Mutating a nanobody against a Burkholderiales calcium-binding protein

An aspartate in a loop of the target lies where the nanobody's CDR1 and CDR2 meet, with a second aspartate and a partly hydrophobic helical surface nearby. The target is a calcium-binding protein from Burkholderiales, or possibly one domain of it. Nothing here is measured: all structures and binding effects are computational predictions.

Target sequence: LNGGAGSDTYLFGRGDGRDEIHNPDYTADAGLATQDTLRFLEGIDADQLWFRRVNTNLEVSIIGTDDTVRLNSWYGSTPLRIDAFETSSGQTLLSSQVDQLVQAMAAFNPPAPGQITLSQDQRSTLTPVLAASWV

Starting nanobody sequence: QVQLVQSGGGLVQAGGSLRLSCAASVRDFEDLRMGWYRQAPGKQRELVADIGVFGIANYADSGKGRFTISRDNAKNTVYLQMNRLKPEDTAVYYCHAKDWLTLETLAWGQGTQVTVSS

Numbering runs sequentially along each chain rather than following an antibody scheme. At the start, the binder's CDR1 faces target Asp45, Asp47 and Arg123. CDR2 reaches from Asp47 to the surface around Leu126 and Leu130, while CDR3 lies against Gln48, Ile63 and Ile116. Every mutation is in the binder, and each design is built on and compared with the reference, the best design so far.

1. What is the expected affinity change for Ala57→Gln? Result: an increase. In CDR2, alanine only grazes target Gln91, and glutamine makes no lasting contact. Elsewhere, binder Asn58 comes to rest against Gln91 and binder Leu103 against target Asp45, so the benefit may be indirect. This design becomes the reference.

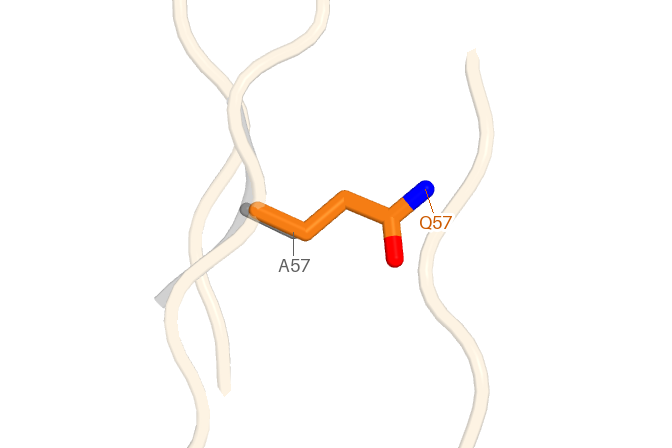
Ala57→Gln, with the old side chain gray and the new one orange; target residues, blue in these close-ups, are too distant to appear here. Dashes in these pictures mark polar contacts in a single prediction; a bond that most other predictions lack is treated as absent in the text.

2. How does Arg33→Glu alter predicted recognition of the target? Result: recognition worsens. This CDR1 arginine forms salt bridges with target Asp45 and Asp47. Glutamate gives them up and sets a negative charge beside Asp45, where repulsion is the likely cost. Some backbone hydrogen bonds shift elsewhere, without making up the loss. Arg33 stays.

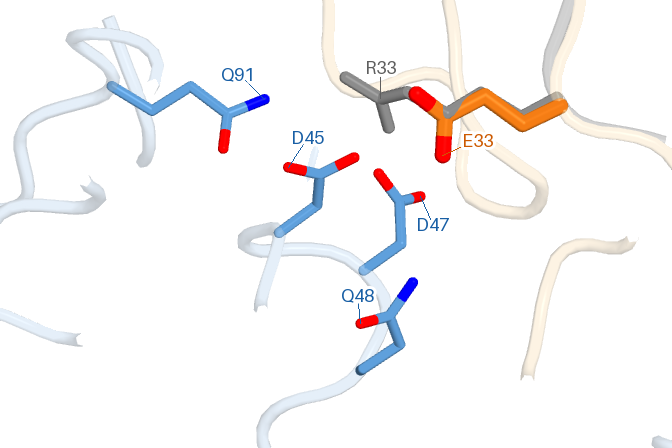
Arg33→Glu beside target Asp45, Asp47 and Gln48.

3. Would ordering Arg33→Tyr give a better binder, according to the predictions? Result: no, a far worse one. Tyrosine lies against both target aspartates but cannot form salt bridges, and binder Leu103 loses touch with Asp45. Covering carboxylates without offering a countercharge is probably costly. The reference is unchanged.

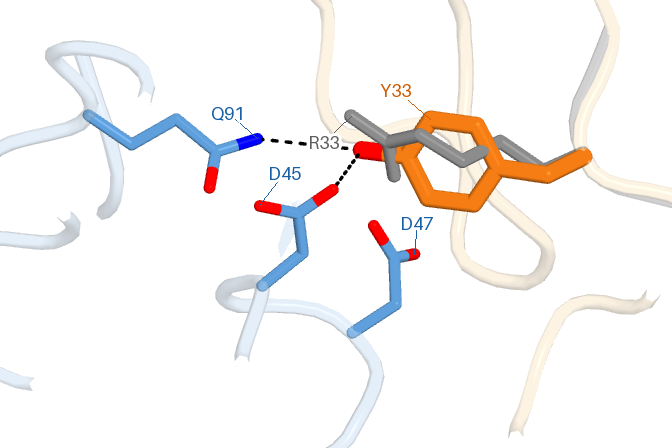
Arg33→Tyr with target Asp45, Asp47 and Gln91.

4. Does Gly55→Val compromise modelled binding relative to the reference? Result: yes, it does. The CDR2 glycine sits at the edge of contact with target Thr127 and Ala131, and valine rests against Thr127. That added contact does not explain a loss; perhaps valine's branching so near the backbone suits this loop poorly. The mutation is dropped.

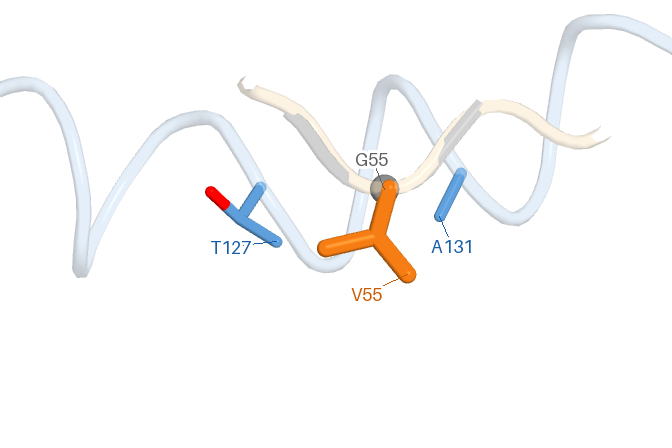
Gly55→Val near target Thr127 and Ala131.

5. What affinity change is expected from Gly52→Ser? Result: a large decrease. This CDR2 glycine just brushes target Asp47, and with serine the complex cannot be modelled with confidence, leaving no contacts to interpret. There may be no room for a side chain, or the loop may need glycine's backbone freedom. Gly52 stays.

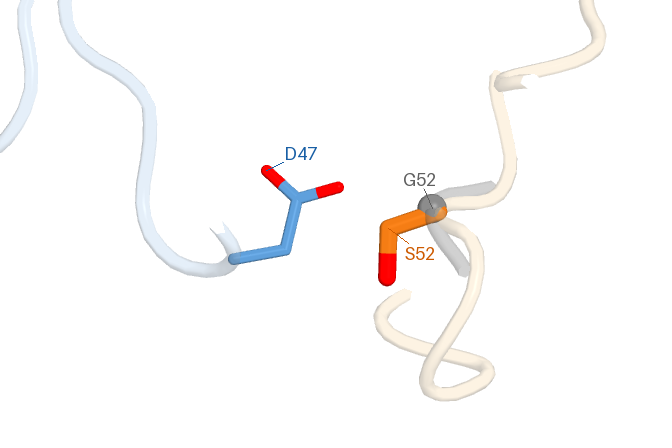
Gly52→Ser next to target Asp47.

6. How does Arg33→Lys + Gly55→Phe alter modelled recognition? Result: recognition improves. Lysine keeps the positive charge and the salt bridge to target Asp45, though not the one to Asp47. Phenylalanine lays a ring against target Thr127, which glycine scarcely reached. Neither mutation is tested alone, so the credit belongs to the pair, and both enter the reference.

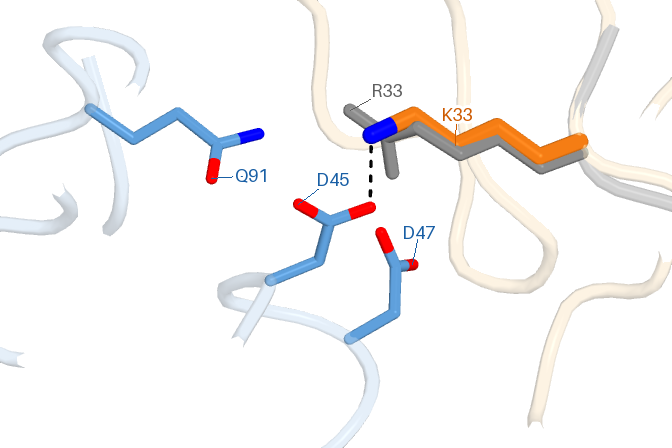
Arg33→Lys with target Asp45, Asp47 and Gln91.

7. Would ordering Leu101→Tyr give a better predicted binder? Result: yes, a better one. In CDR3, leucine touches target Ile116 and makes a backbone hydrogen bond to Gln48. Tyrosine keeps both, spreads over Gln48 and Ile63, and adds hydrogen bonds to target Arg14 and the Ile63 backbone. A ring tipped with a hydroxyl appears to suit this greasy patch with its polar rim. Binder Ile56 loses contact with target Asp47, but Tyr101 is carried forward.

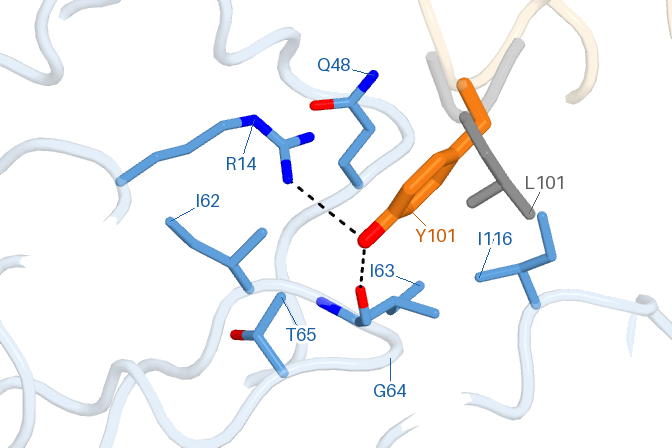
Leu101→Tyr among target Arg14, Gln48, Ile63 and Ile116.

8. Does Phe54→Arg + Phe55→Asn compromise predicted binding? Result: yes, severely. In the reference, binder Phe54 nestles among target Asp47, Leu118, Leu126, Thr127 and Leu130, with binder Phe55 against Thr127. The double mutant has no reliable placement on the target. Charged and polar groups probably suit this leucine-rich surface badly, although the two effects cannot be separated. Both phenylalanines stay.

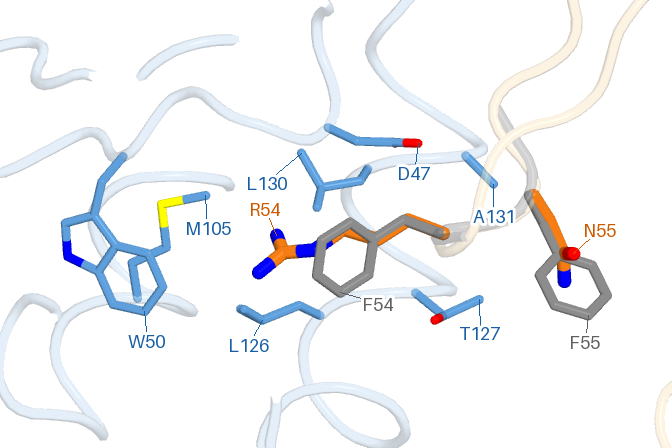
Phe54→Arg + Phe55→Asn, laid onto the reference's pose, with target Asp47, Leu126, Thr127 and Leu130.

9. What is the expected affinity change for Ile56→Tyr? Result: a large decrease. This CDR2 isoleucine fits against target Ala46, Leu130 and Trp134. With tyrosine, no trustworthy binding arrangement emerges, so any explanation is tentative: the longer, rigid side chain may overfill a hydrophobic recess. Ile56 is retained.

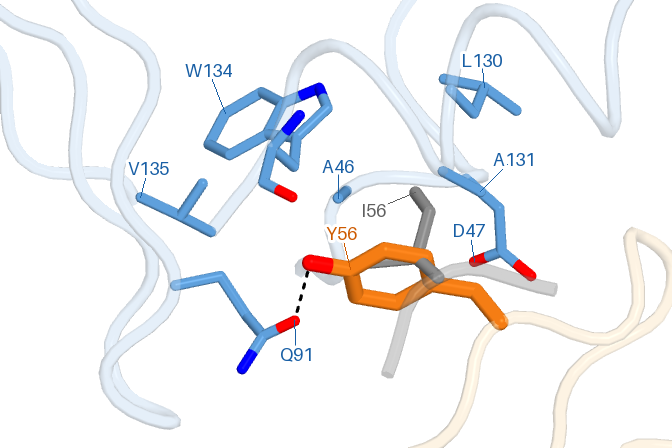
Ile56→Tyr near target Ala46, Leu130 and Trp134.

10. How does Trp100→Phe alter predicted recognition? Result: recognition worsens greatly. The CDR3 tryptophan spans target Asp47, Gln48, Ile63, Ile116 and Leu118. Phenylalanine keeps Asp47 and Gln48, including the backbone hydrogen bond, but misses the hydrophobic residues. Other contacts loosen, and binder Asp50 comes close to the like-charged target Asp45. The smaller ring seems unable to bridge the site, and Trp100 stays.

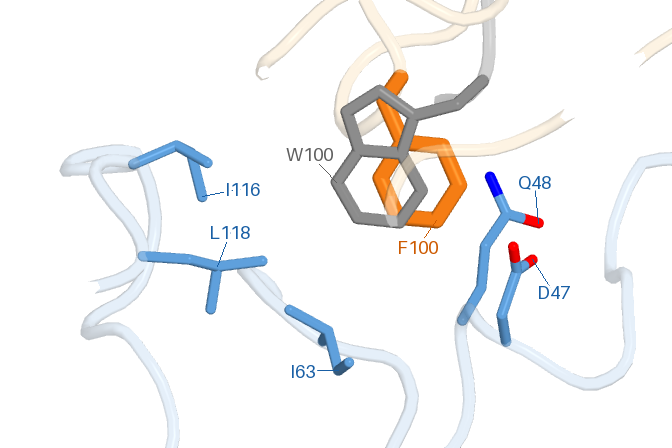
Trp100→Phe with target Asp47, Gln48, Ile63, Ile116 and Leu118.

11. Would ordering Phe54→Leu + Tyr101→Phe give a better binder in the modelling? Result: no, a far worse one. Leu54 keeps target Leu118 and Leu130 and gains contact with Arg123 and a backbone hydrogen bond to Asp47, but loses Leu126 and Thr127. Phe101, lacking the hydroxyl, gives up the hydrogen bonds to target Arg14 and Ile63 and no longer lies across Gln48 and Ile63. Either mutation or both could be responsible, and neither is kept.

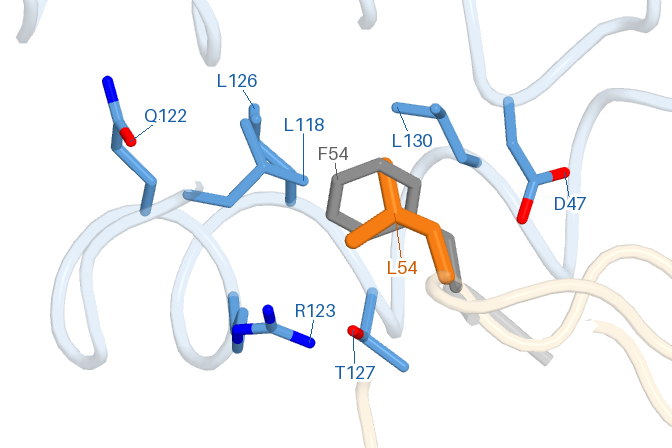
Phe54→Leu among target Leu118, Arg123, Leu126, Thr127 and Leu130.

12. Does Glu30→Arg compromise computed binding? Result: no, it roughly matches the reference. This CDR1 glutamate hydrogen-bonds to target Gln120, rests against Arg123 and makes a backbone hydrogen bond to it. Arginine preserves all of this despite bringing like charges together, which suggests that charge matters little here. With no gain, Glu30 stays.

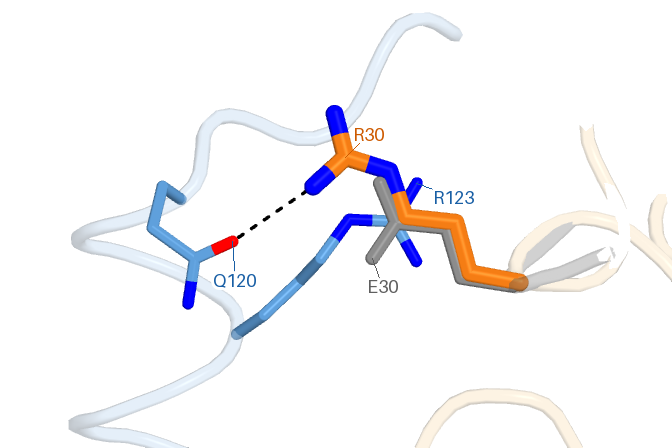
Glu30→Arg beside target Gln120 and Arg123.

13. What affinity change is expected from Tyr101→Thr? Result: a decrease. Threonine retains the backbone hydrogen bond to target Gln48 and the contact with Ile116, much as leucine did, but loses the hydrogen bonds to Arg14 and Ile63 and the ring's broad contact. A hydroxyl alone seems insufficient without the length to deliver it. Tyr101 stays.

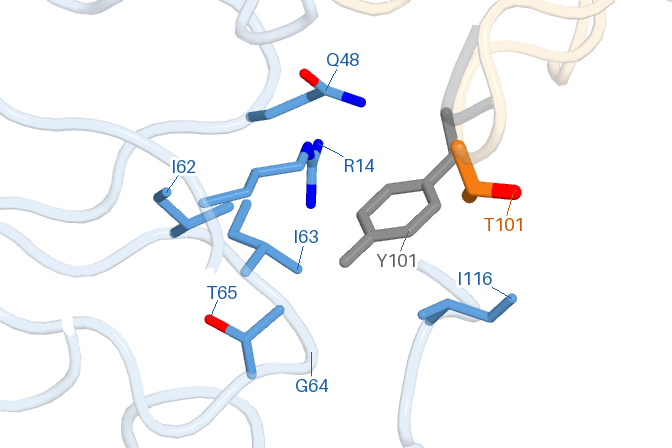
Tyr101→Thr with target Arg14, Gln48, Ile63 and Ile116.

14. How does Asn58→His alter modelled recognition? Result: recognition is essentially unchanged. In the current reference, this CDR2 asparagine hydrogen-bonds to the backbone of target Ser89. Histidine does the same and also leans on Gly90 and Gln91, but the extra contact apparently adds little. Asn58 is retained.

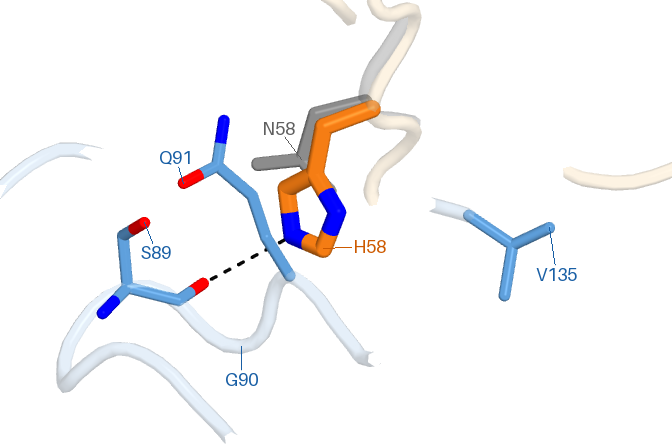
Asn58→His near target Ser89, Gly90 and Gln91.

15. Would ordering Trp100→Gln give a better predicted binder? Result: no, a far worse one. Glutamine keeps contact with target Asp47 and the backbone hydrogen bond to Gln48 but, like phenylalanine, leaves Ile63, Ile116 and Leu118 untouched. Hydrogen bonds from binder Glu30 and from binder Tyr101 to target Arg14 also disappear. Tryptophan's broad surface probably seats the surrounding interface, and it stays.

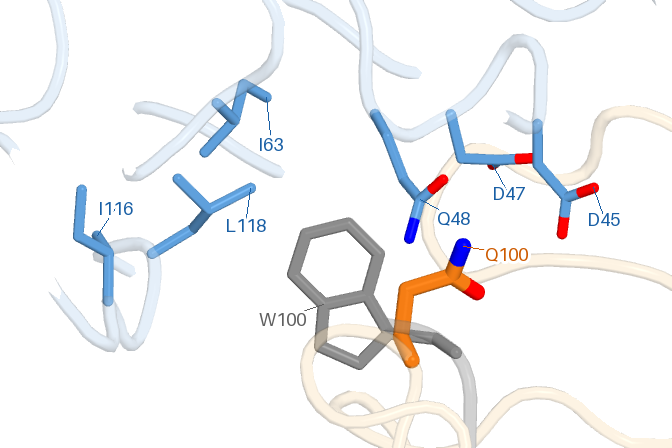
Trp100→Gln with target Asp47, Gln48, Ile63, Ile116 and Leu118.

16. Does Asp31→Asn compromise predicted binding? Result: no, it is about level with the reference. The CDR1 aspartate's salt bridge to target Arg123 becomes a neutral hydrogen bond. A polar partner seems to be enough here, unlike at binder position 33. Asp31 stays.

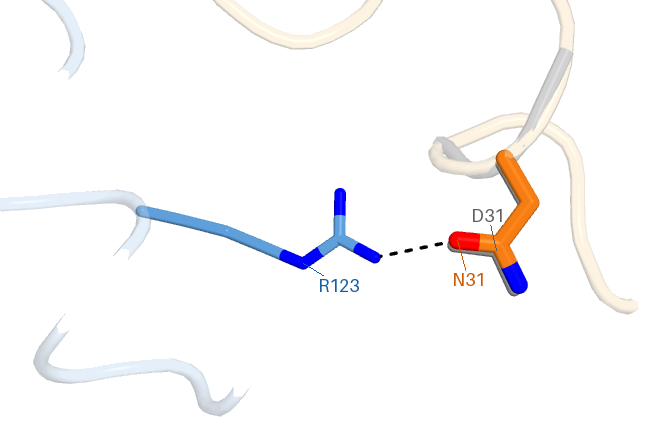
Asp31→Asn beside target Arg123.

17. What is the expected affinity change for Phe55→Leu? Result: none to speak of. Both side chains rest against target Thr127, so an aromatic ring appears unnecessary. Unlike valine, neither branches at its first side-chain carbon, which may matter, although valine was tried in a design that still had Arg33. Phe55 is kept.

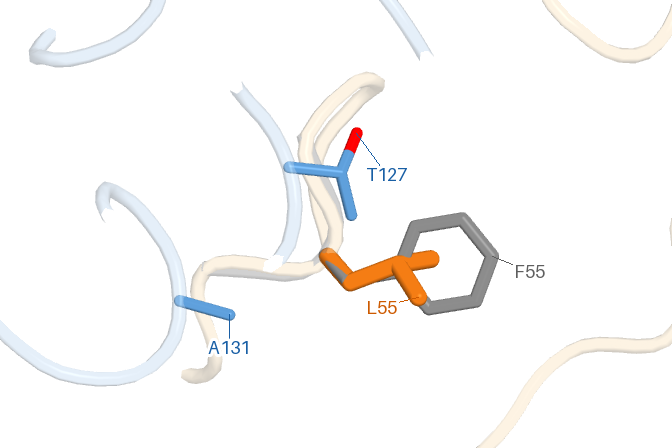
Phe55→Leu near target Thr127 and Ala131.

18. How does Glu30→His alter predicted recognition? Result: recognition stays much the same. Histidine trades the hydrogen bond to target Gln120 for one to Arg123, keeping the backbone bond and close contact with that arginine. As with Glu30→Arg, these shared contacts seem to matter more than charge. The reference stands.

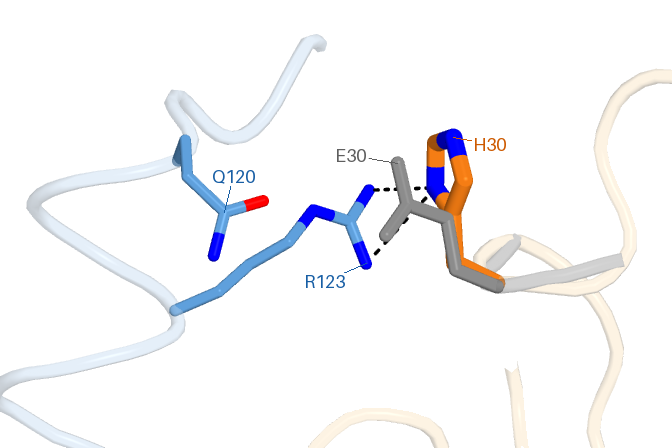
Glu30→His beside target Gln120 and Arg123.

The best design overall is design 7, which carries Ala57→Gln + Arg33→Lys + Gly55→Phe + Leu101→Tyr. It is predicted to bind far better than the starting nanobody, and its interface is modelled with confidence.

Final nanobody sequence: QVQLVQSGGGLVQAGGSLRLSCAASVRDFEDLKMGWYRQAPGKQRELVADIGVFFIQNYADSGKGRFTISRDNAKNTVYLQMNRLKPEDTAVYYCHAKDWYTLETLAWGQGTQVTVSS

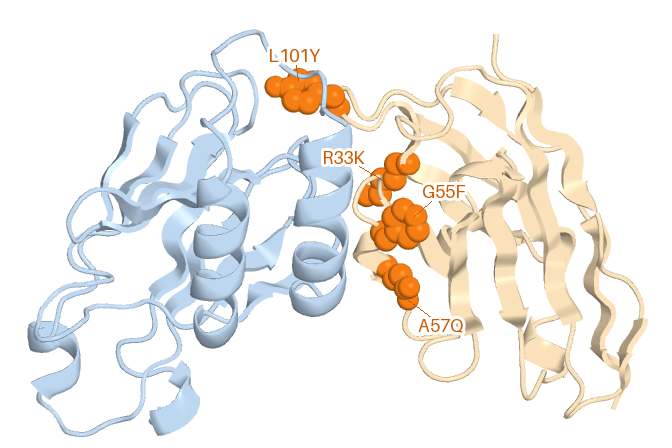
The whole final complex, with the target pale blue, the binder pale orange and the side chains that differ from the start as orange spheres.

The predictions favor a binder anchored by large aromatic residues in CDR3. Trp100 spans the target surface from Asp47 to Ile63, Ile116 and Leu118, while Tyr101 combines ring contact with hydrogen bonds to target Arg14 and the Ile63 backbone. Smaller replacements fare worse at both positions.

In CDR2 they favor glycine at 52, isoleucine at 56 against target Leu130 and Trp134, and phenylalanine or leucine at 55 against Thr127. Phe54 appears well suited to the target's leucines, though it is only ever mutated alongside another residue. Gln57 helps without a steady contact of its own. In CDR1, position 33 calls for a positive charge facing target Asp45, whereas binder positions 30 and 31, like 58 in CDR2, accept the polar alternatives tried.

The predictions argue against an acidic or aromatic residue at 33, even a small side chain such as serine at 52, valine at 55, tyrosine at 56, and replacing the hydrophobic pair at 54 and 55 with polar residues.